# Mutating a helical minibinder against a Sigma-E family sigma factor

A binding site that mixes greasy and charged side chains poses a chemical problem: a binder must cover the hydrocarbon without stranding a charge away from water. The target here, an RNA polymerase sigma-70 factor of the Sigma-E family from Actinomycetes, offered such a surface, with leucines and aromatic rings lying among arginines.

Target sequence: MRDRADFERYVGERAPRLLRTAYLLCRDWATAEDLVQTALAKAWTAWRRVGANPDPYVYRILTNTHASWGRRRWRGEVPTGELPDTPQPSDPEARLSTRDALRTALTALPARQRAVIVLRYFEDLPDAAIGEILGCSVATVRSQASRALAKLRLDPAAKSAVNTGS

Starting binder, 72 residues in three helices: MKKSDEEVVEKIDKAVEAFAESLPDLDPLEMMYIVFIFGIILIANSEDGDDDPDFDKEVKKVMKKIYKKYFE

The two are predicted to dock like this:
């Protein structure tokens, strides 16, 4: 039954997981909270029409909103000047360590590639479901995942972390 | 799934577990992030199983197990 009590139960059960997924996408807690709040608010407005499993719809909103906010940040007009969690490429204080490389590796991926990796390996979604969420074919999901993995394999600092742990 | 793929999955499992146990006291979200990306990089470096859908499924199980153990 898709009523207010049902929605509140969904939020209580799912919000912690959604926040973690959003954090993996953004690595910025405030942005992740805003993404989840936005996705849940939109889900509420459509709640009576949402199918038996709300997750695909909520993930679509989450990923679409994240991509939209990334374009605004890329253009330099997001008013969040207090949280530079992503170092500038020319940060002179950056001594790349294994942990610093790991901290930046996922956010260095293009947004769609990052979303594919997180949805596939954190949310454990099948590629068909990921394609529905992202609005692309299964073949595109697979190629984006392959490109993401190739980029991570080629990162020298991240590669050093893996070799140390072997 | 081939036996060599099972050995690779088990290596990934052990390596991610050992890595997670070696981390200092970190904020839980930061620990989750670092362990997750470490596991993904191990998957990327184990490319020998990437054409096997059973391999992907078993690797996903490893990541899910680690999430449950350390982050829930």
């Amino acid at each position: 039954m898709r009523d207010r009590a049902d929605f509140e139960r969904y939020v209580g059960e799912r919000a912690p997981r959604l926040l973690r997924t959003a954090y993996l996408l953004c690595r910025d807690w405030a942005t992740a909270e805003d993404l989840v709040q936005t996705a849940l608010a939109k889900a509420w407005t459509a709640w009576r029409r949402v199918g038996a499993n709300p997750d695909p719809y909520v993930y679509r909103i989450l990923t679409n909103t994240h991509a939209s906010w990334g374009r605004r940040r890329w253009r330099g007009e997001v008013p969040t000047g207090e949280l530079p969690d992503t170092p500038q490429p020319s940060d002179p204080e950056a001594r790349l360590s294994t942990r610093d490389a790991l901290r930046t590796a996922l956010t260095a991926l293009p947004a769609r590639q990052r979303a594919v990796i997180v949805l596939r390996y954190f949310e454990d979604l099948p590629d068909a479901a990921i394609g529905e969420i992202l609005g692309c074919s299964v073949a595109t999901v697979r190629s984006q995942a392959s490109r993401a993995l190739a980029k991570l394999r080629l990162d020298p600092a991240a590669k050093s972390a893996v070799n140390t742990g072997s | 799934m081939k036996k060599s793929d099972e050995e690779v999955v088990e290596k990934i499992d052990k390596a991610v577990e050992a890595f997670a146990e070696s981390l200092p006291d970190l904020d839980p979200l930061e620990m989750m992030y670092i362990v997750f990306i470490f596991g993904i990089i191990l998957i990327a470096n184990s490319e020998d199983g990437d054409d096997d859908p059973d391999f992907d499924k078993e690797v996903k199980k490893v990541m899910k197990k680690i999430y449950k153990k350390y982050f829930e």

All structures and changes in binding came from computation, not experiment. Each variant was made from, and compared with, the parent, meaning the top-ranked design at that point. Mutations were always in the binder and came in threes, so explanations are inferences.

1. Y to M at position 33, F to V at 36 and A to Y at 44 ranked worse. The binder moved, and V36 kept only target F122 from the broad hydrophobic pocket that F36 had filled. M33 lost target R103 and L106. Removing both rings probably cost more than Y44's contacts with target R153 repaid.

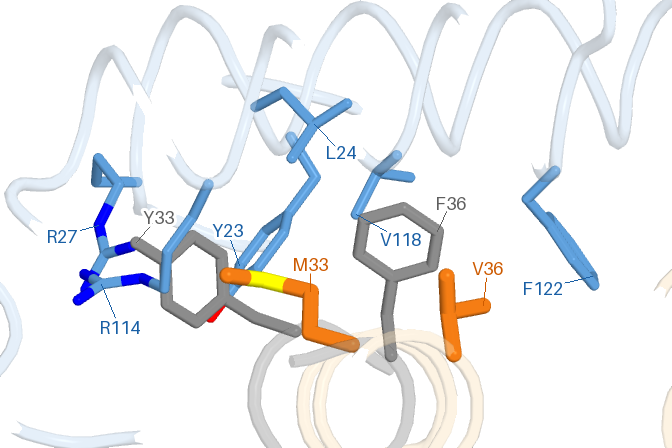
Y to M at 33 and F to V at 36 near target Y23, L24 and F122, with the old binder laid onto the new pose, old side chains gray, new ones orange and target residues blue. Here and below, any dashes link polar atoms that lie close in one sampled model; a bond that most other predictions lack is treated as absent in the text.

2. With L to I at position 29, I to L at 40 and Y to W at 67, computed binding went down. I29 and L40 kept their predecessors' contacts and added target R20 and L152, respectively. W67 lost the tyrosine's hydrogen bond to target R20, though the contacts did not single out a cause.

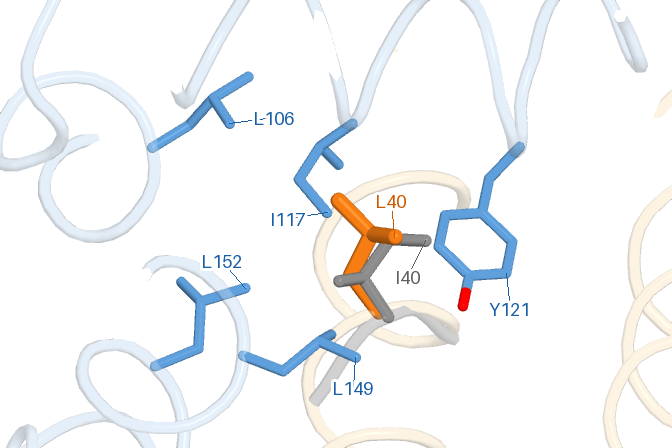
I to L at 40, with target I117, Y121 and L152.

3. I to Y at position 43, M to L at 63 and Y to E at 67 gave a poorer predicted binder. Yet Y43 reached target L149, L63 settled against target Y121, and E67 formed salt bridges with target R17 and R20. Placing a charge against target F122 may have offset these gains.

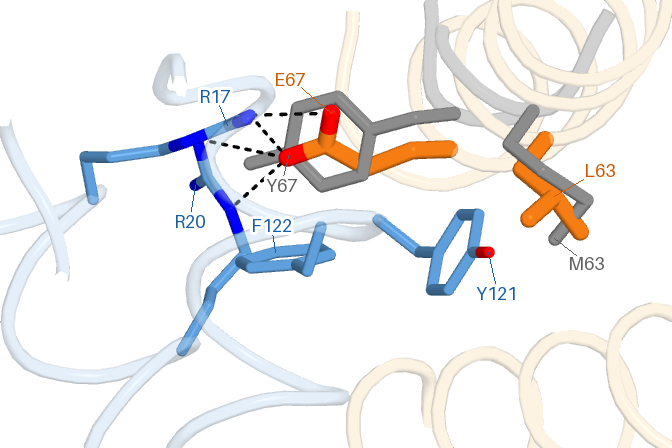
Y to E at 67 and M to L at 63, with target R17, R20, Y121 and F122.

4. L to D at position 26, I to D at 34 and D to P at 48 ranked better, and this variant became the parent. D26, in a loop previously out of contact at that position, paired with target R99. D34 exchanged hydrophobic contacts for salt bridges to target R99 and R103, while P48 stayed clear. Complementing the arginines was the likeliest benefit.

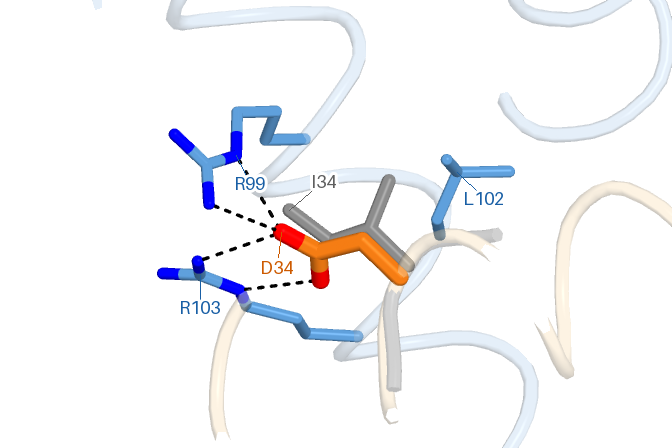
I to D at 34, with target R99, L102 and R103.

5. Y to L at position 33, F to I at 38 and I to L at 41 were computed to be strongly unfavorable. L33 lost target L24, R27 and L106, I38 let go of target L102 and V162, and L41 also lost V162. The binder shifted and its D26 salt bridge broke, suggesting that hydrophobic character alone could not preserve the fit.

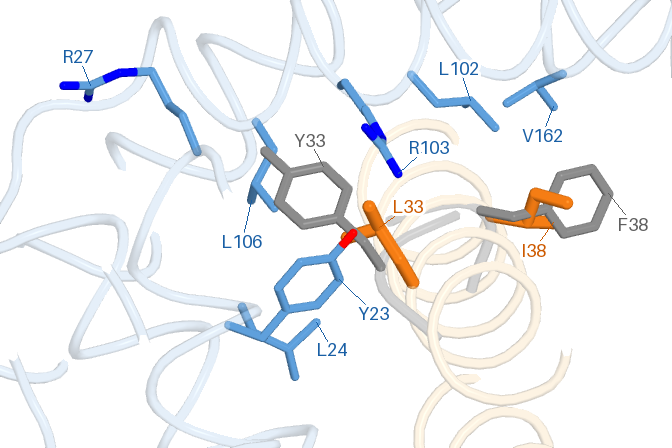
Y to L at 33 and F to I at 38, with target L24, L102, L106 and V162.

6. L to E at position 23, I to V at 37 and K to Q at 64 ranked worse. E23 gained salt bridges to target R99 and R103, but V37 lost target L152 and Q64 lost the salt bridge to target D124. Binder D34 already served both arginines, so another acid may have added little.

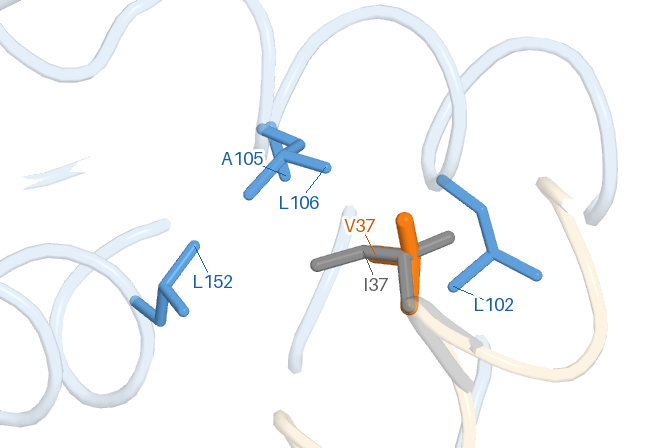
I to V at 37, with target L102, L106 and L152.

7. Computed binding fell with P to A at position 24, M to F at 31 and K to H at 60. The first two positions had hardly reached the target. H60 made a hydrogen bond to target D124 in place of lysine's salt bridge, plausibly because histidine is shorter and mostly uncharged.

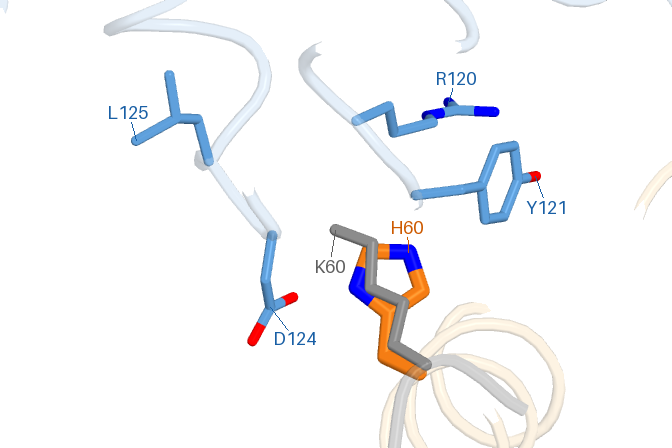
K to H at 60, with target R120, Y121 and D124.

8. F to T at position 19, Y to W at 33 and D to E at 56 ranked far worse. W33 kept the tyrosine's partners, and E56 hydrogen-bonded to target Y121. However, T19 left target L102, the binder's first helix met other target residues, and its D26 salt bridge vanished. F19 may have helped hold that helix in place.

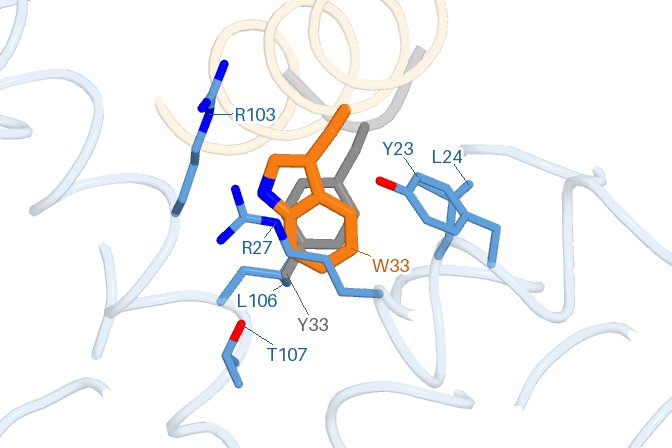
Y to W at 33, with target Y23, L24, R103 and L106.

9. M to L at position 31, F to D at 38 and F to A at 71 were predicted to be very damaging. D38 gave up target L102 and V162 for a salt bridge to target R99, which binder D26 lost as the binder moved. L31 made no lasting contact, and position 71 lost its backbone hydrogen bond to target R20. An acid seemed a poor substitute for the ring at 38.

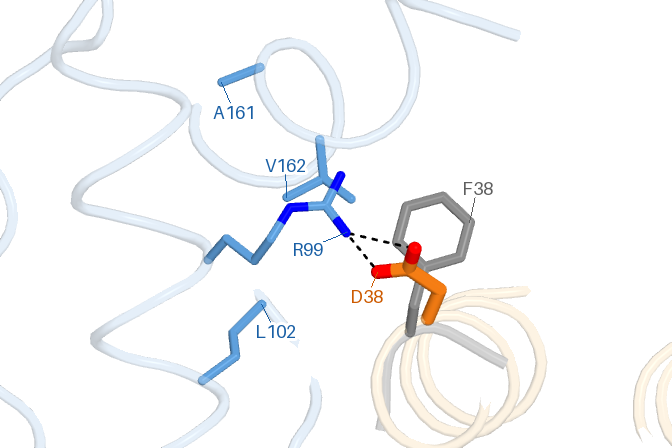
F to D at 38, with target R99, L102 and V162.

10. Y to W at position 33, F to Y at 36 and D to N at 56 made a poorer predicted binder. W33 added target T107, and N56 only grazed the target. Y36 kept target Y121 and F122 but lost L24, L106, I117 and V118, perhaps because that greasy pocket could not accommodate a hydroxyl.

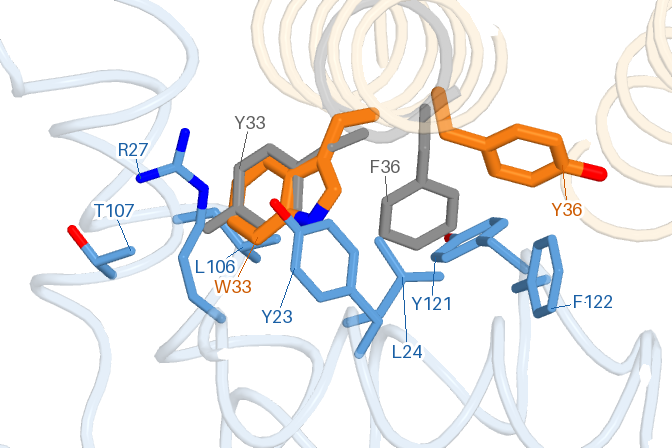
Y to W at 33 and F to Y at 36, with target L24, L106, T107, Y121 and F122.

11. E to D at position 30, Y to L at 33 and I to A at 37 were predicted to be tolerated, ranking about level with the parent, which was retained. D30 kept its hydrogen bond to target Y23 but lost its salt bridges, and A37 lost target L152. L33 gave up only target L106, so this leucine alone was unlikely to explain variant 5.

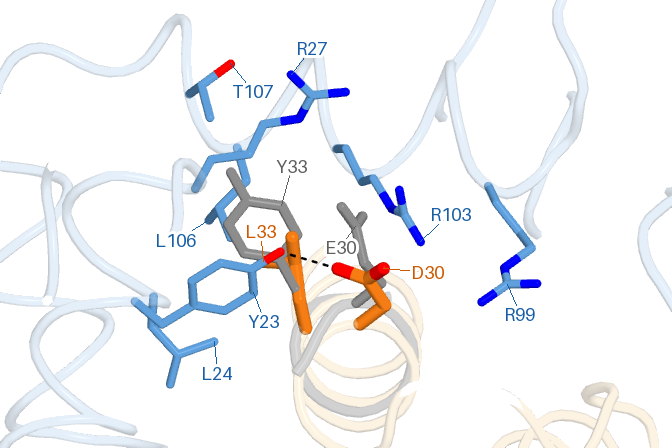
Y to L at 33 and E to D at 30, with target Y23, R27, R103 and L106.

12. L to F at position 23, D to N at 56 and E to D at 72 left computed binding essentially unchanged, and the parent stayed. F23 leaned on target R99 as leucine had, while the other two positions made little or no contact.

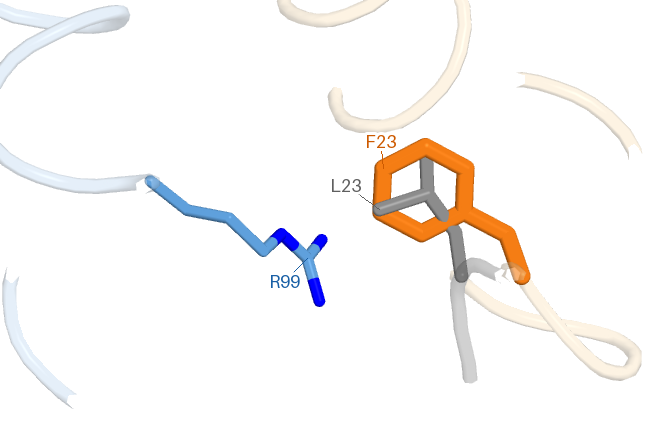
L to F at 23, with target R99.

13. F to Y at position 19, M to Y at 32 and Y to R at 33 ranked worse. Y19 kept target L102, and Y32 added a hydrogen bond to the backbone of target R20. R33 lost target R27 and L106 and brought a positive charge close to target R103, a likely source of repulsion.

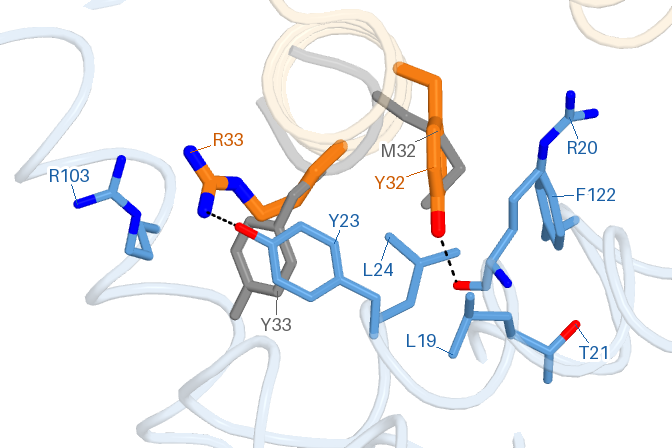
Y to R at 33 and M to Y at 32, with target R20, Y23 and R103.

14. With P to W at position 24, D to Y at 34 and L to F at 42, computed binding dropped sharply. W24 found no partner, and F42 kept target V162. Y34 lay against target R99 and R103 without the aspartate's salt bridges, and binder E30 also lost its bridge to R103. Leaving those charges less compensated probably hurt.

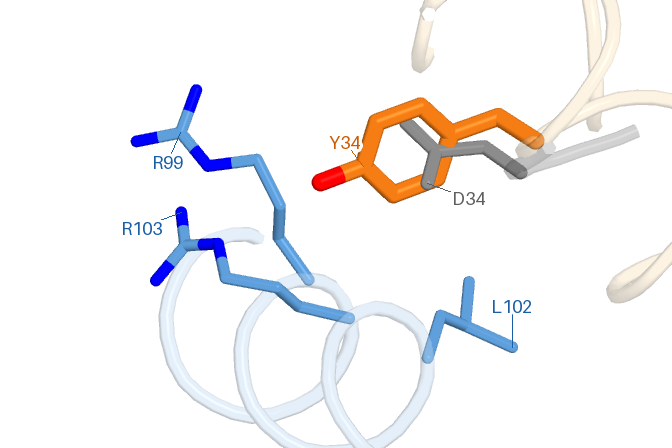
D to Y at 34, with target R99, L102 and R103.

15. I to G at position 41, E to V at 47 and F to Q at 71 ranked far worse. G41 abandoned target L152, A158 and V162, and glycine also tends to destabilize a helix. V47 made no lasting contact, position 71 lost its backbone hydrogen bond to target R20, and the binder's D26 salt bridge disappeared.

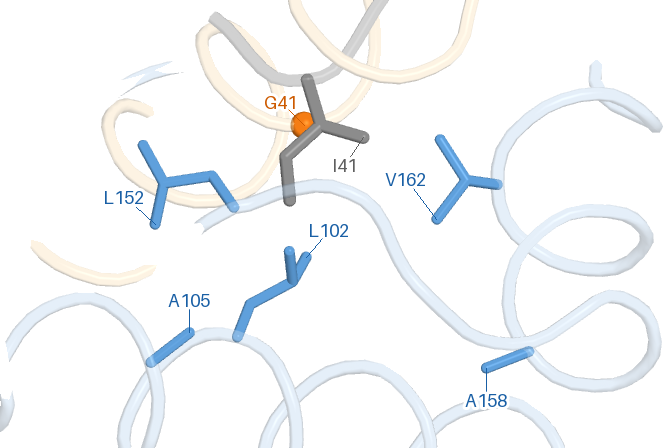
I to G at 41, with target L152, A158 and V162.

16. E to D at position 30, K to Q at 64 and Y to F at 67 were computed to be favorable, giving a new parent. D30 held target Y23 and R27 but lost the bridge to R103, and F67 stayed against target F122. Q64 traded its salt bridge for hydrogen bonds to the backbone of target Y121 and F122. It had made neither in variant 6, so its value apparently depended on context.

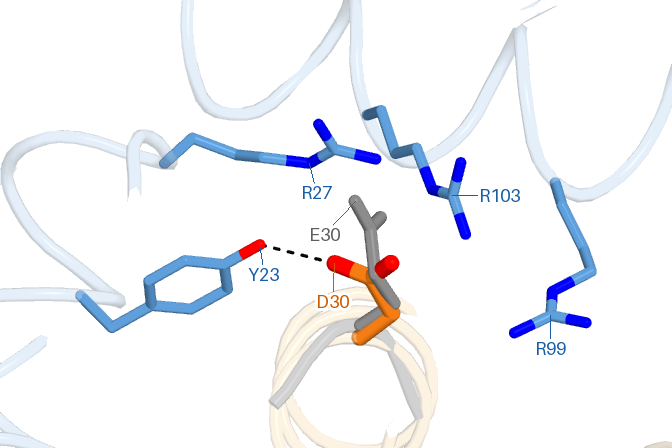
E to D at 30, with target Y23, R27 and R103.

17. M to F at position 32, N to Y at 45 and Q to F at 64 gave a much poorer predicted binder. F32 kept methionine's partners, and Y45 hydrogen-bonded to the backbone of target R153 and K159. F64 could not make glutamine's hydrogen bonds, and binder F36 lost target L106. The added bulk may have disturbed the fit.

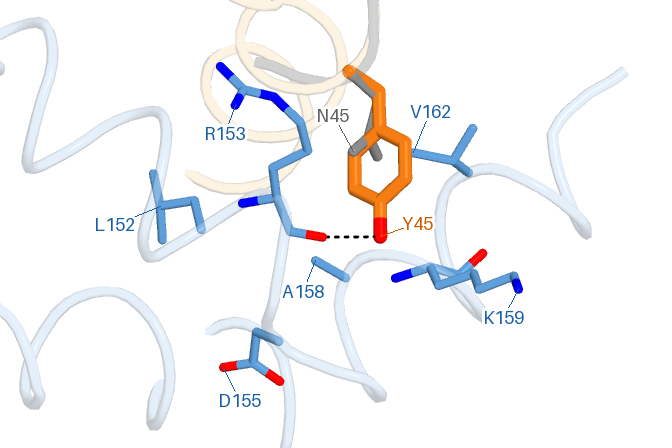
N to Y at 45, with target R153, K159 and V162.

18. M to L at position 32, I to A at 37 and L to A at 42 ranked better and were carried forward as the parent. L32 lost target L24, A37 kept only target L102, and A42 merely brushed target V162. Binder L29 gained target R20 and binder I41 gained L102, but contacts did not fully explain the result. Alanine's preference for helices may have contributed.

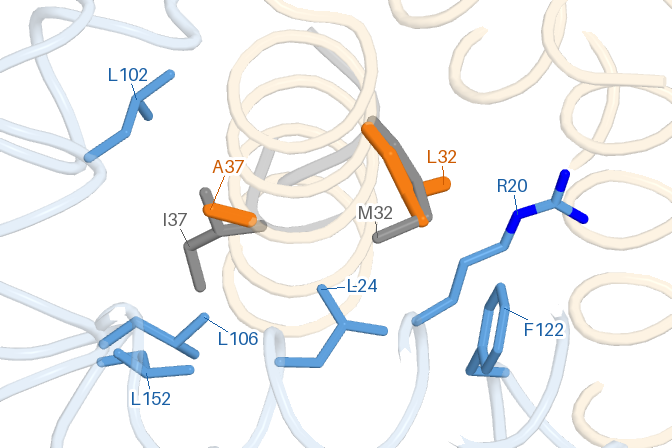
M to L at 32 and I to A at 37, with target R20, L102 and F122.

19. M to W at position 31, A to D at 44 and N to Y at 45 ranked far worse. The complex could not be modelled reliably, so the new contacts were unknown. In the parent, M31 had hardly met the target, A44 had sat against target L149 and N45 against target K159. A charge beside that leucine, or bulk at 45, could have been responsible.

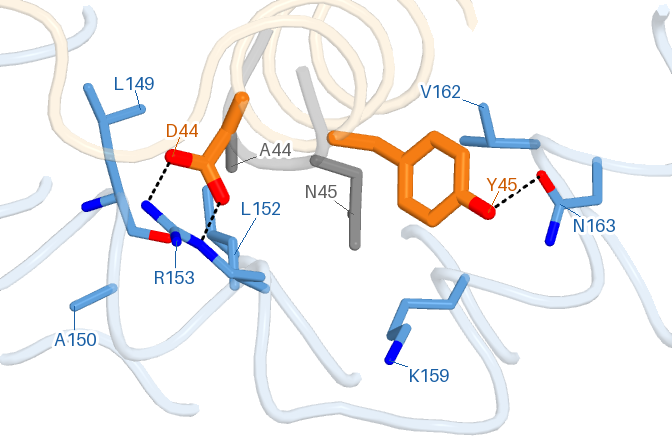
N to Y at 45 and A to D at 44, with target L149, R153 and K159.

The best design overall was variant 18, which included the mutations of variants 4 and 16. It ranked far better than the start, with a confidently predicted interface.

Final sequence: MKKSDEEVVEKIDKAVEAFAESLPDDDPLDMLYDVFAFGIIAIANSEPGDDDPDFDKEVKKVMQKIFKKYFE

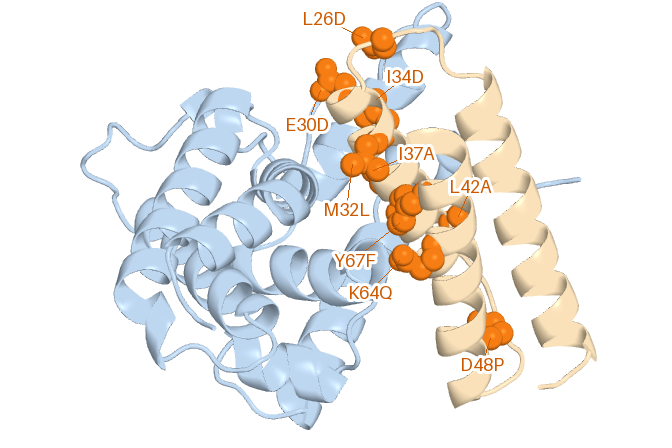
The final complex, with the target pale blue, the binder pale orange and side chains that differ from the start as orange spheres.

The predictions favored a hydrophobic face on the binder's second helix. F36 filled the pocket formed by target L24, L106, I117, V118, Y121 and F122, with binder I40 alongside. Binder F38 and I41 covered target L102 and V162, helped at L102 by F19 from the first helix. Binder Y33 spanned target Y23 to L106, although leucine was tolerated there in one combination. Alanine sufficed at binder positions 37, 42 and 44.

Around that face, the predictions favored well-placed polar partners: aspartates at binder positions 26 and 34 for target R99 and R103, and at 30 for target Y23 and R27. On the third helix, K60 paired with target D124, Q64 bonded to the target backbone and F67 rested on target F122.

Changes to avoid, each seen only alongside other mutations, were a smaller or hydroxylated side chain at binder position 36, arginine at 33, an acid at 38 or 44, glycine at 41, tyrosine at 45 and loss of the acid at 34. Extra contacts or salt bridges did not by themselves ensure better predicted binding.